Reading the interface between a minibinder and y4bC/y4pJ

A lone tryptophan stands out among the phenylalanines, leucines and charged side chains of a site on y4bC/y4pJ, an uncharacterized protein from Sinorhizobium fredii. Here an 86-residue minibinder is varied against this target. Every structure and binding effect described is a computed prediction, not a measurement.

Target sequence: MPNETKRERLRELGALNARPEAVRAPWFRESTFFDPLDLVQVKYEMLRHVQEDGVNKADAAALFGLSRPTYYQAEAAFERDGIAGLLPRTRGPKSAHKLTDEVMQLIEQNQHAGAPLQARSLAELLHSTLGISVHPRSIERAIARKKKR

Starting binder, the first running best: SNYVFISPEEQIALGRALAKDPEFRKLISKPLEDIDRDELARIIEETAKELGIKDDPKQLGKDFAVLILGFLFYASAESWIAYASQ

The predicted pose of the binder on its target:
């Protein structure tokens, strides 16, 4: 199945929809381009549906299997950070660590890629894609610690 | 706004067109650090124009470049092509 790797990575990043059956928007049923397991795409489409089709926010949230509070959270995050704002945040905003388990998994995936990104480039990508601000030296230290193991 | 929305039908058409575009396929198959975001955005913009998508194709190109790069963190270029080509 071409989407097996995507599902695993969405789960690792906390972006896997636990209730894909609750997504009732017709185009998610009619085309495999729209993946009800992908919370980023589901939230993006919910926001688009309100803005383009004039659906009230509560009805749009319900159509996509989400709550009205979730709608407002997604709207604010999207306005602030674009698509990166729609990814789930780590559970530790109160944590002193900038390198969460999710970010460490992405760094690890990068280390196993065919052409791993340098720390500066990875920090830029994390910022532009996930909205995470991490200094390249923090990434370098994390990589160095992993190599010693 | 800073972002451009297009209809689901336009998104599907754009994805299919990009998946068939040899220049696009070659670009997204590069290592992530070698993928020029501005080049990706330009290819998407040009494709959107060819499809007659009228809502700010330049901004659409920028927005979809970010979306596609985010996908390539999750999965491969091959997976993206499979999803878009259906």
């Amino acid at each position: 199945m071409p989407n097996e790797t995507k599902r695993e990575r969405l789960r690792e990043l906390g972006a896997l929809n636990a209730r894909p059956e609750a997504v009732r928007a017709p185009w998610f049923r009619e085309s495999t381009f729209f993946d009800p397991l992908d919370l980023v795409q589901v939230k993006y489409e919910m926001l688009r549906h309100v803005q383009e089709d004039g659906v009230n926010k509560a009805d749009a949230a319900a159509l996509f299997g989400l709550s009205r509070p979730t709608y407002y959270q997604a709207e604010a995050a999207f306005e602030r950070d674009g698509i990166a704002g729609l990814l789930p945040r780590t559970r530790g905003p109160k944590s002193a660590h900038k390198l969460t388990d999710e970010v460490m998994q992405l760094i690890e995936q990068n280390q196993h890629a065919g052409a791993p990104l340098q720390a500066r480039s990875l920090a830029e990508l994390l910022h532009s894609t996930l909205g995470i601000s991490v200094h390249p030296r923090s990434i370098e230290r994390a990589i160095a610690r992993k190599k010693k193991r | 706004s800073n972002y451009v929305f297009i209809s689901p039908e336009e998104q599907i058409a754009l994805g299919r067109a990009l998946a068939k575009d040899p220049e696009f396929r070659k670009l997204i198959s590069k290592p992530l650090e070698d993928i020029d975001r501005d080049e990706l955005a330009r290819i998407i913009e040009e494709t959107a124009k060819e499809l007659g998508i009228k809502d700010d194709p330049k901004q659409l190109g920028k927005d979809f470049a970010v979306l596609i790069l985010g996908f390539l963190f999750y999965a491969s270029a091959e997976s993206w092509i499979a999803y878009a080509s259906q």

Q: Tell me if valine in place of the binder's Ile12 compromises binding.

A: Yes, predicted binding is compromised. Ile12, in helix 1, rests against target Ser31 and Phe34. Valine is one carbon smaller and may cover them less well, though the candidate cannot be placed reliably.

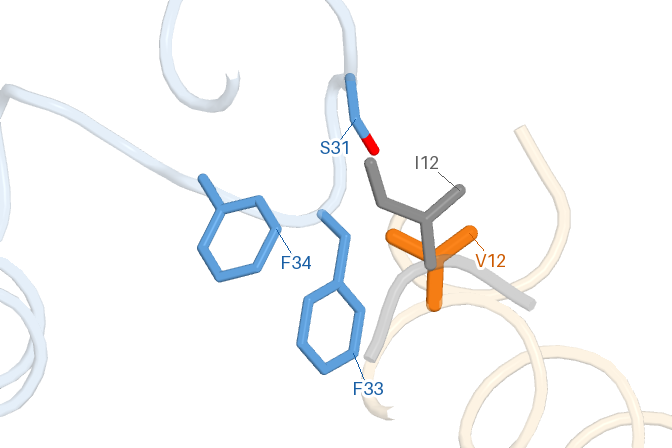
Valine (new, orange) in place of Ile12 (old, gray), with target Ser31, Phe33 and Phe34 (blue). These views use one predicted model apiece and draw its polar contacts as dashes; only those that persist from model to model count as bonds in the text.

Q: Were the binder to carry tyrosine in place of Leu67, how would it fare?

A: Likely on par with the running best. Leu67, in helix 4, makes a hydrophobic contact with target Ile83. Where the larger ring would sit is uncertain, and leucine stays.

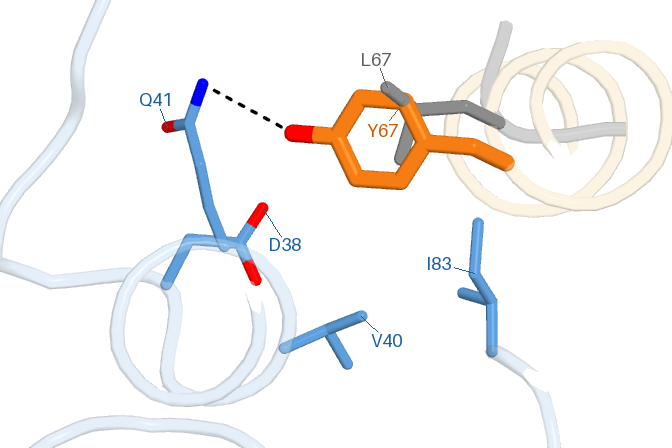
Tyrosine in place of Leu67, with target Gln41 and Ile83.

Q: Is complex formation favoured or disfavoured by valine in place of Gln86?

A: Neither, by prediction. This last binder residue hydrogen-bonds to target Ser31 and Thr32. Valine's side chain cannot, which suggests those bonds are dispensable, although the new geometry is unresolved.

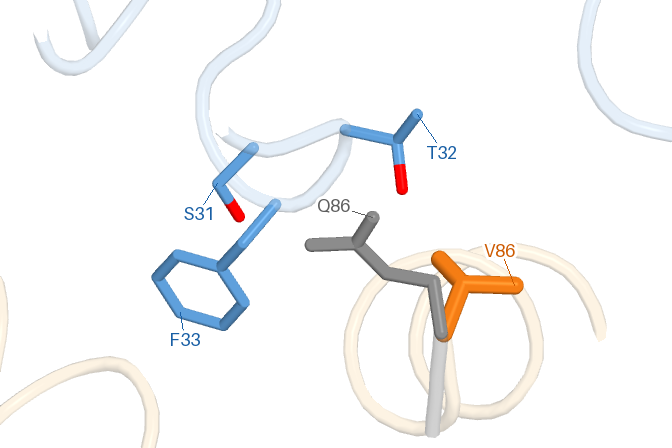
Valine in place of Gln86, with target Ser31 and Thr32.

Q: Summarise the consequence of aspartate in place of Gln11 with serine in place of Phe73.

A: Predicted binding is unaltered. Gln11, in helix 1, touches target Phe34 and hydrogen-bonds to Glu45; Phe73, in helix 4, meets target Leu122, Leu125 and Leu126. No dependable structure explains why shrinking both is tolerated.

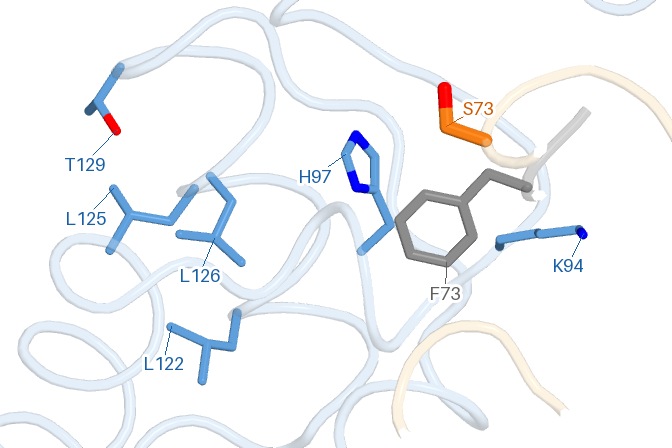
Serine in place of Phe73, with target Leu122, Leu125 and Leu126.

Q: Should aspartate in place of Glu33 go into an affinity-maturation round?

A: No; it is predicted to undermine binding. This loop glutamate leans on target Leu117. Aspartate keeps the charge, so lost reach may be responsible, but its position is uncertain.

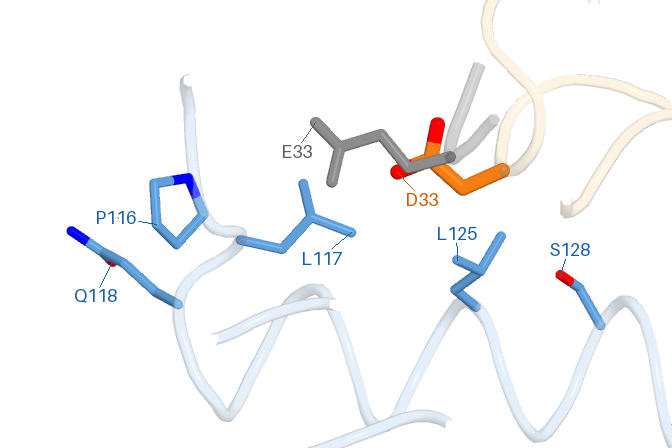
Aspartate in place of Glu33, with target Leu117.

Q: Tell me if glutamate in place of Val4, with histidine in place of Tyr74, compromises binding.

A: No, predicted binding is intact. Val4, in the opening loop, grazes target Tyr44, while Tyr74, in helix 4, lies against target Arg9, Leu10 and Leu13. The new contacts are unclear, and the start remains the running best.

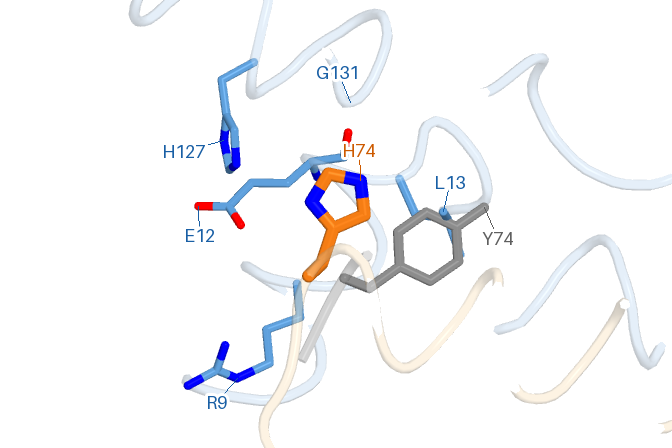
Histidine in place of Tyr74, the old binder overlaid on the new pose, with target Arg9 and Leu13.

Q: How would the binder fare with glutamate in place of Ser79?

A: Likely better, and this becomes the running best. Serine, in helix 5, hydrogen-bonds to the backbone of target Pro2; glutamate only brushes target Pro2, Asn3, Thr5 and Lys6. Binder Tyr74 gains contact with target Asp38, but the local contacts do not explain the improvement.

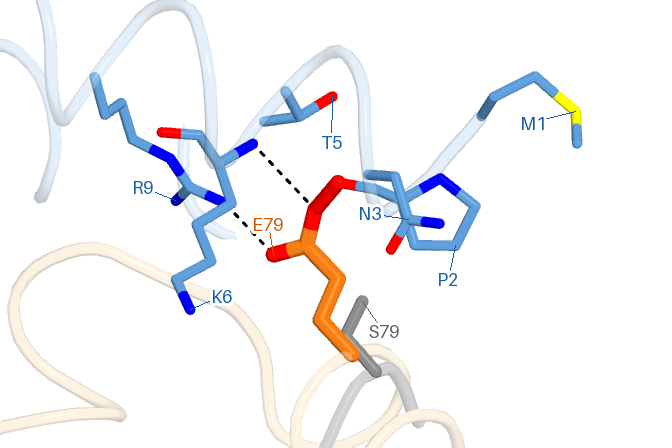
Glutamate in place of Ser79, with target Pro2, Asn3, Thr5 and Lys6.

Q: Is complex formation favoured or disfavoured by phenylalanine in place of Tyr74?

A: Neither, as modelled. Removing the hydroxyl costs a hydrogen bond to target Asp38, but the binder shifts and the ring reaches target Ala15, Leu87 and Pro88, perhaps compensating. Tyrosine stays.

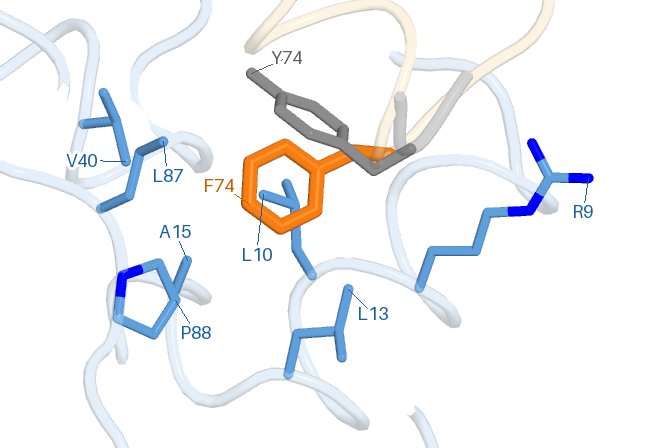
Phenylalanine in place of Tyr74, with target Leu10, Leu13, Ala15, Leu87 and Pro88.

Q: Summarise the consequence of glutamate in place of Pro8.

A: Predicted binding is greatly reduced. Proline, at the start of helix 1, nestles against target Trp27, Phe34 and Arg48. A flexible, charged chain probably suits those aromatic rings poorly, though no trustworthy structure confirms it.

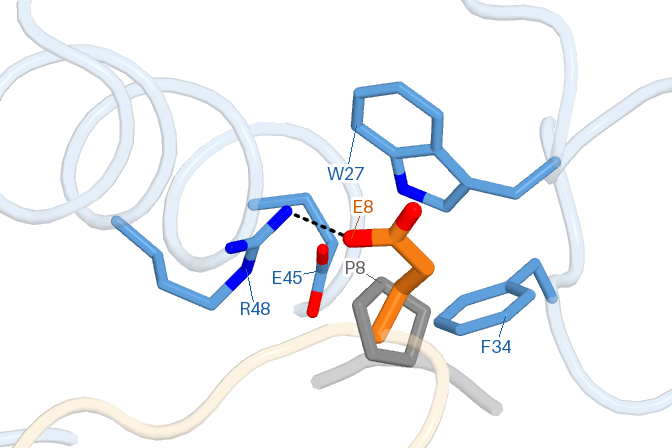
Glutamate in place of Pro8, with target Trp27, Phe34, Glu45 and Arg48.

Q: Should leucine in place of Ile6, with threonine in place of Phe73, go forward?

A: Yes; predicted binding improves greatly, and both are kept. Either residue at loop position 6 only skims target Arg48. Threonine gives up the ring's contacts with target Leu106 and Leu126 and lightly meets Arg9 and Leu87. The binder shifts, bringing its Gln11 onto target Phe33, its Tyr74 onto target Val40 and its Glu79 onto target Lys6. This reseating may explain the gain, but neither mutation can be credited alone.

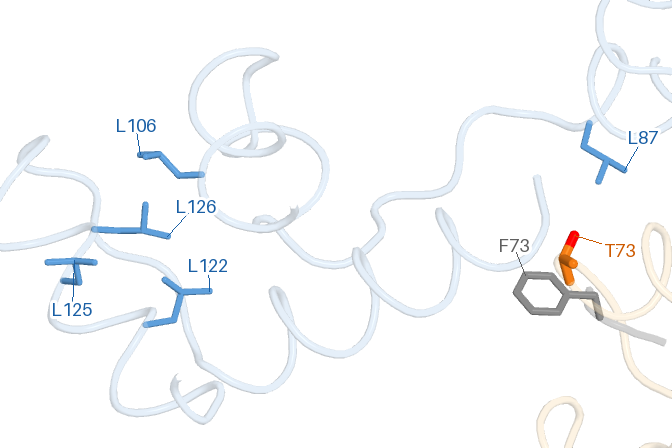
Threonine in place of Phe73, with target Leu87, Leu106 and Leu126.

Q: Tell me if arginine in place of Phe5 compromises binding.

A: It doesn't; predicted binding strengthens slightly, and arginine is kept. The loop phenylalanine touches target Tyr44, Arg48, Gln51, Glu52 and Phe78, whereas arginine just reaches Glu52. Binder Tyr3 gains target Leu47, Arg48 and Gln51, apparently taking over part of the vacated surface.

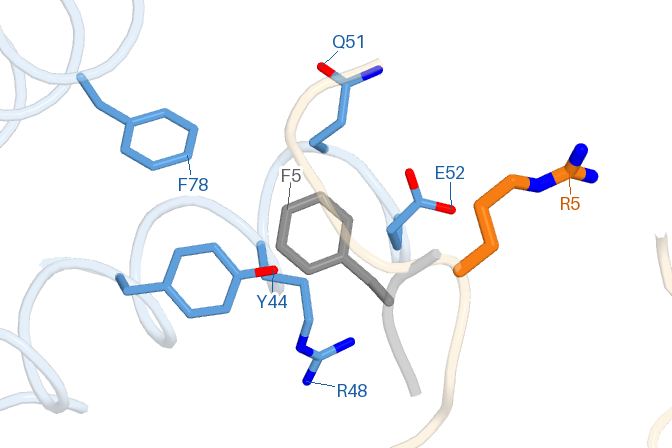
Arginine in place of Phe5, with target Tyr44, Arg48, Glu52 and Phe78.

Q: Were the binder to carry lysine in place of Asp55, how would it fare?

A: Likely on par with the running best. Neither residue at this loop position holds a lasting target contact, which may be why reversing the charge matters little. Aspartate stays.

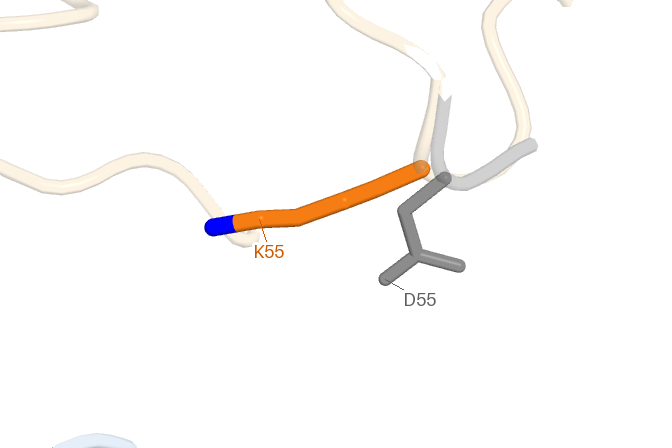
Lysine in place of Asp55, with no target residue near enough to draw.

Q: Is complex formation favoured or disfavoured by arginine in place of Pro8?

A: Disfavoured, by prediction. Arginine still touches target Trp27 and Phe34 and adds salt bridges to Glu45 and Asp53. However, it approaches the target's positive Arg48, and binder Gln11 loses its hydrogen bond to target Glu45. With glutamate also faring worse, proline's compact, uncharged ring seems the better fit.

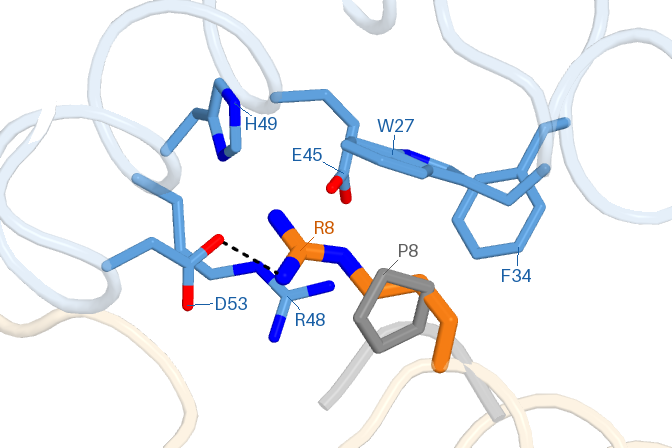
Arginine in place of Pro8, with target Trp27, Glu45, Arg48 and Asp53.

Q: Summarise the consequence of tyrosine in place of Gln11 with arginine in place of Pro31.

A: Predicted binding is reduced. Tyrosine keeps the hydrogen bond to target Glu45 and adds contacts with Phe33 and Arg48, but binder Pro8 loses target Phe34. Loop position 31 has no persistent contact either way. Crowding by tyrosine is plausible, though the mutations are not separated.

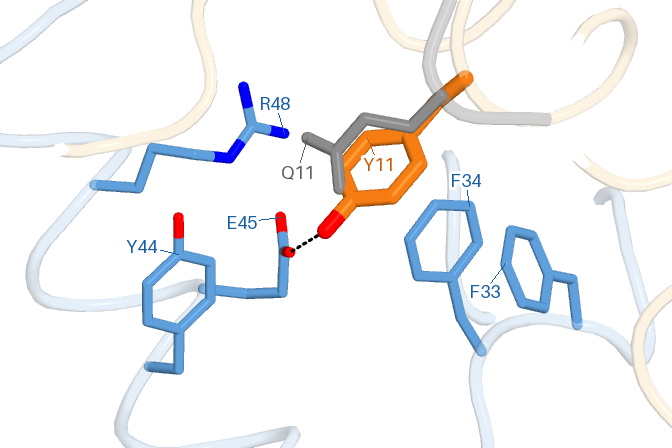
Tyrosine in place of Gln11, with target Phe33, Phe34, Glu45 and Arg48.

Q: Should glutamine in place of the binder's Glu79 go into an affinity-maturation round?

A: Optional; predicted binding is unaffected. The hydrogen bond moves from the backbone of target Lys6 to that of Pro2, suggesting that negative charge is unnecessary here. Glutamate stays.

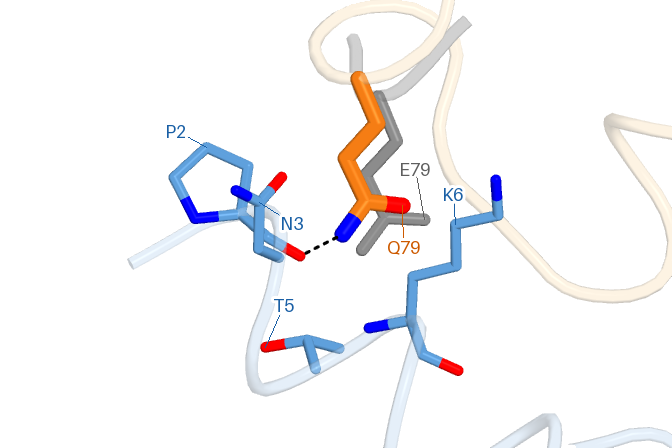
Glutamine in place of binder Glu79, with target Pro2 and Lys6.

Q: Tell me if glutamine in place of Ser7, with methionine in place of Gly70, compromises binding.

A: It doesn't; predicted binding strengthens slightly, and both are kept. Unlike serine, the loop glutamine hydrogen-bonds to target Asp53. In helix 4, glycine hardly reaches target Ile83, while methionine covers the hydrophobic Ile83, Ala84 and Leu87. Binder Leu67 loses target Ile83. Either mutation could supply the gain.

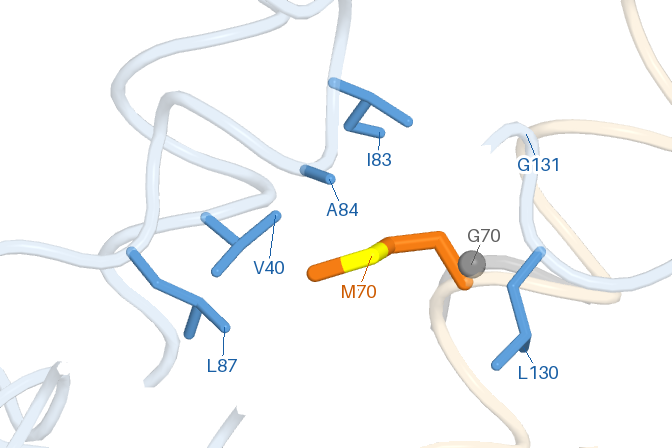
Methionine in place of Gly70, with target Ile83, Ala84 and Leu87.

Q: Were this binder to carry tyrosine in place of Leu67, how would it fare?

A: Likely worse than the running best. Tyrosine retains target Tyr44, adds Phe33 and Ile83, and hydrogen-bonds to Gln41. Yet binder Tyr3 loses target Tyr44, and binder Ile12 and Trp80 lose target Phe33. A ring tolerated earlier now seems to displace other contacts.

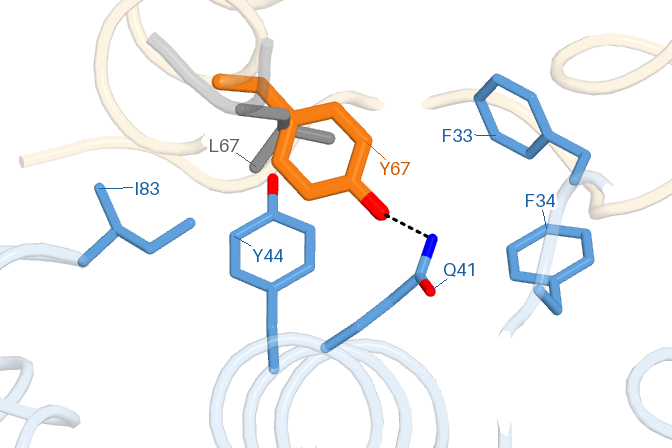
Tyrosine in place of Leu67, with target Phe33, Gln41, Tyr44 and Ile83.

Q: Is complex formation favoured or disfavoured by aspartate in place of Phe71?

A: Neither, as computed. The helix 4 ring rests on target Lys6. Aspartate instead hydrogen-bonds to target Gln41 while sitting near the similarly charged Asp38, so gains and costs may cancel. Phenylalanine stays.

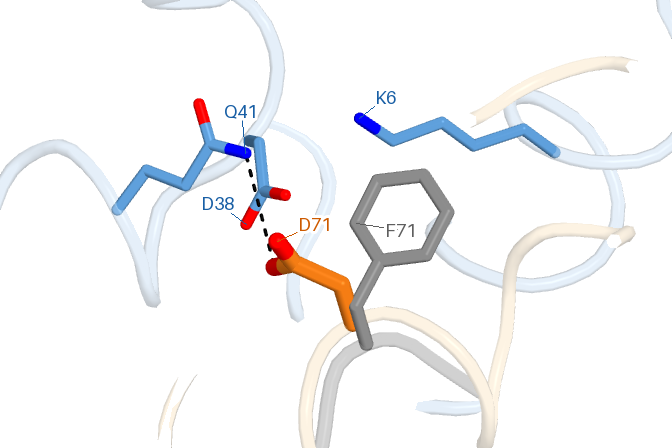
Aspartate in place of Phe71, with target Lys6, Asp38 and Gln41.

The overall best carries Arg5, Leu6, Gln7, Met70, Thr73 and Glu79. It is predicted to bind far better than the start, with a confidently modelled interface.

Final sequence: SNYVRLQPEEQIALGRALAKDPEFRKLISKPLEDIDRDELARIIEETAKELGIKDDPKQLGKDFAVLILMFLTYASAEEWIAYASQ

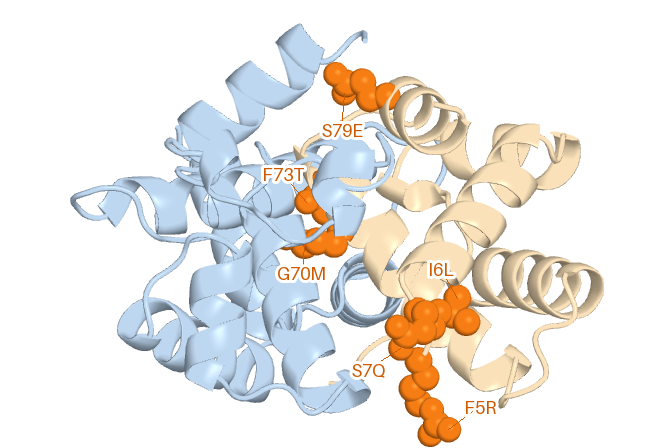
The final complex, target pale blue and binder pale orange, with side chains that differ from the start as orange spheres.

The predictions favour a binder that covers target Trp27, Phe33 and Phe34 with compact Pro8 and hydrophobic Ile12, while its Gln11 hydrogen-bonds to target Glu45. Aromatic rings carry further patches: binder Tyr3 against target Tyr44 and Phe78, and tyrosine or phenylalanine at 74 against target Leu10 and Leu13. Position 79 appears to suit a long polar side chain, charged or not. Leu6 with Thr73 is strongly favoured as a pair, Gln7 with Met70 slightly, and Arg5 slightly.

They argue against charge at position 8, shorter side chains at 12 and 33, tyrosine at 11 paired with arginine at 31, and tyrosine at 67 in the final setting. New contacts seem a poor bargain when they dislodge existing ones around the target's aromatic residues.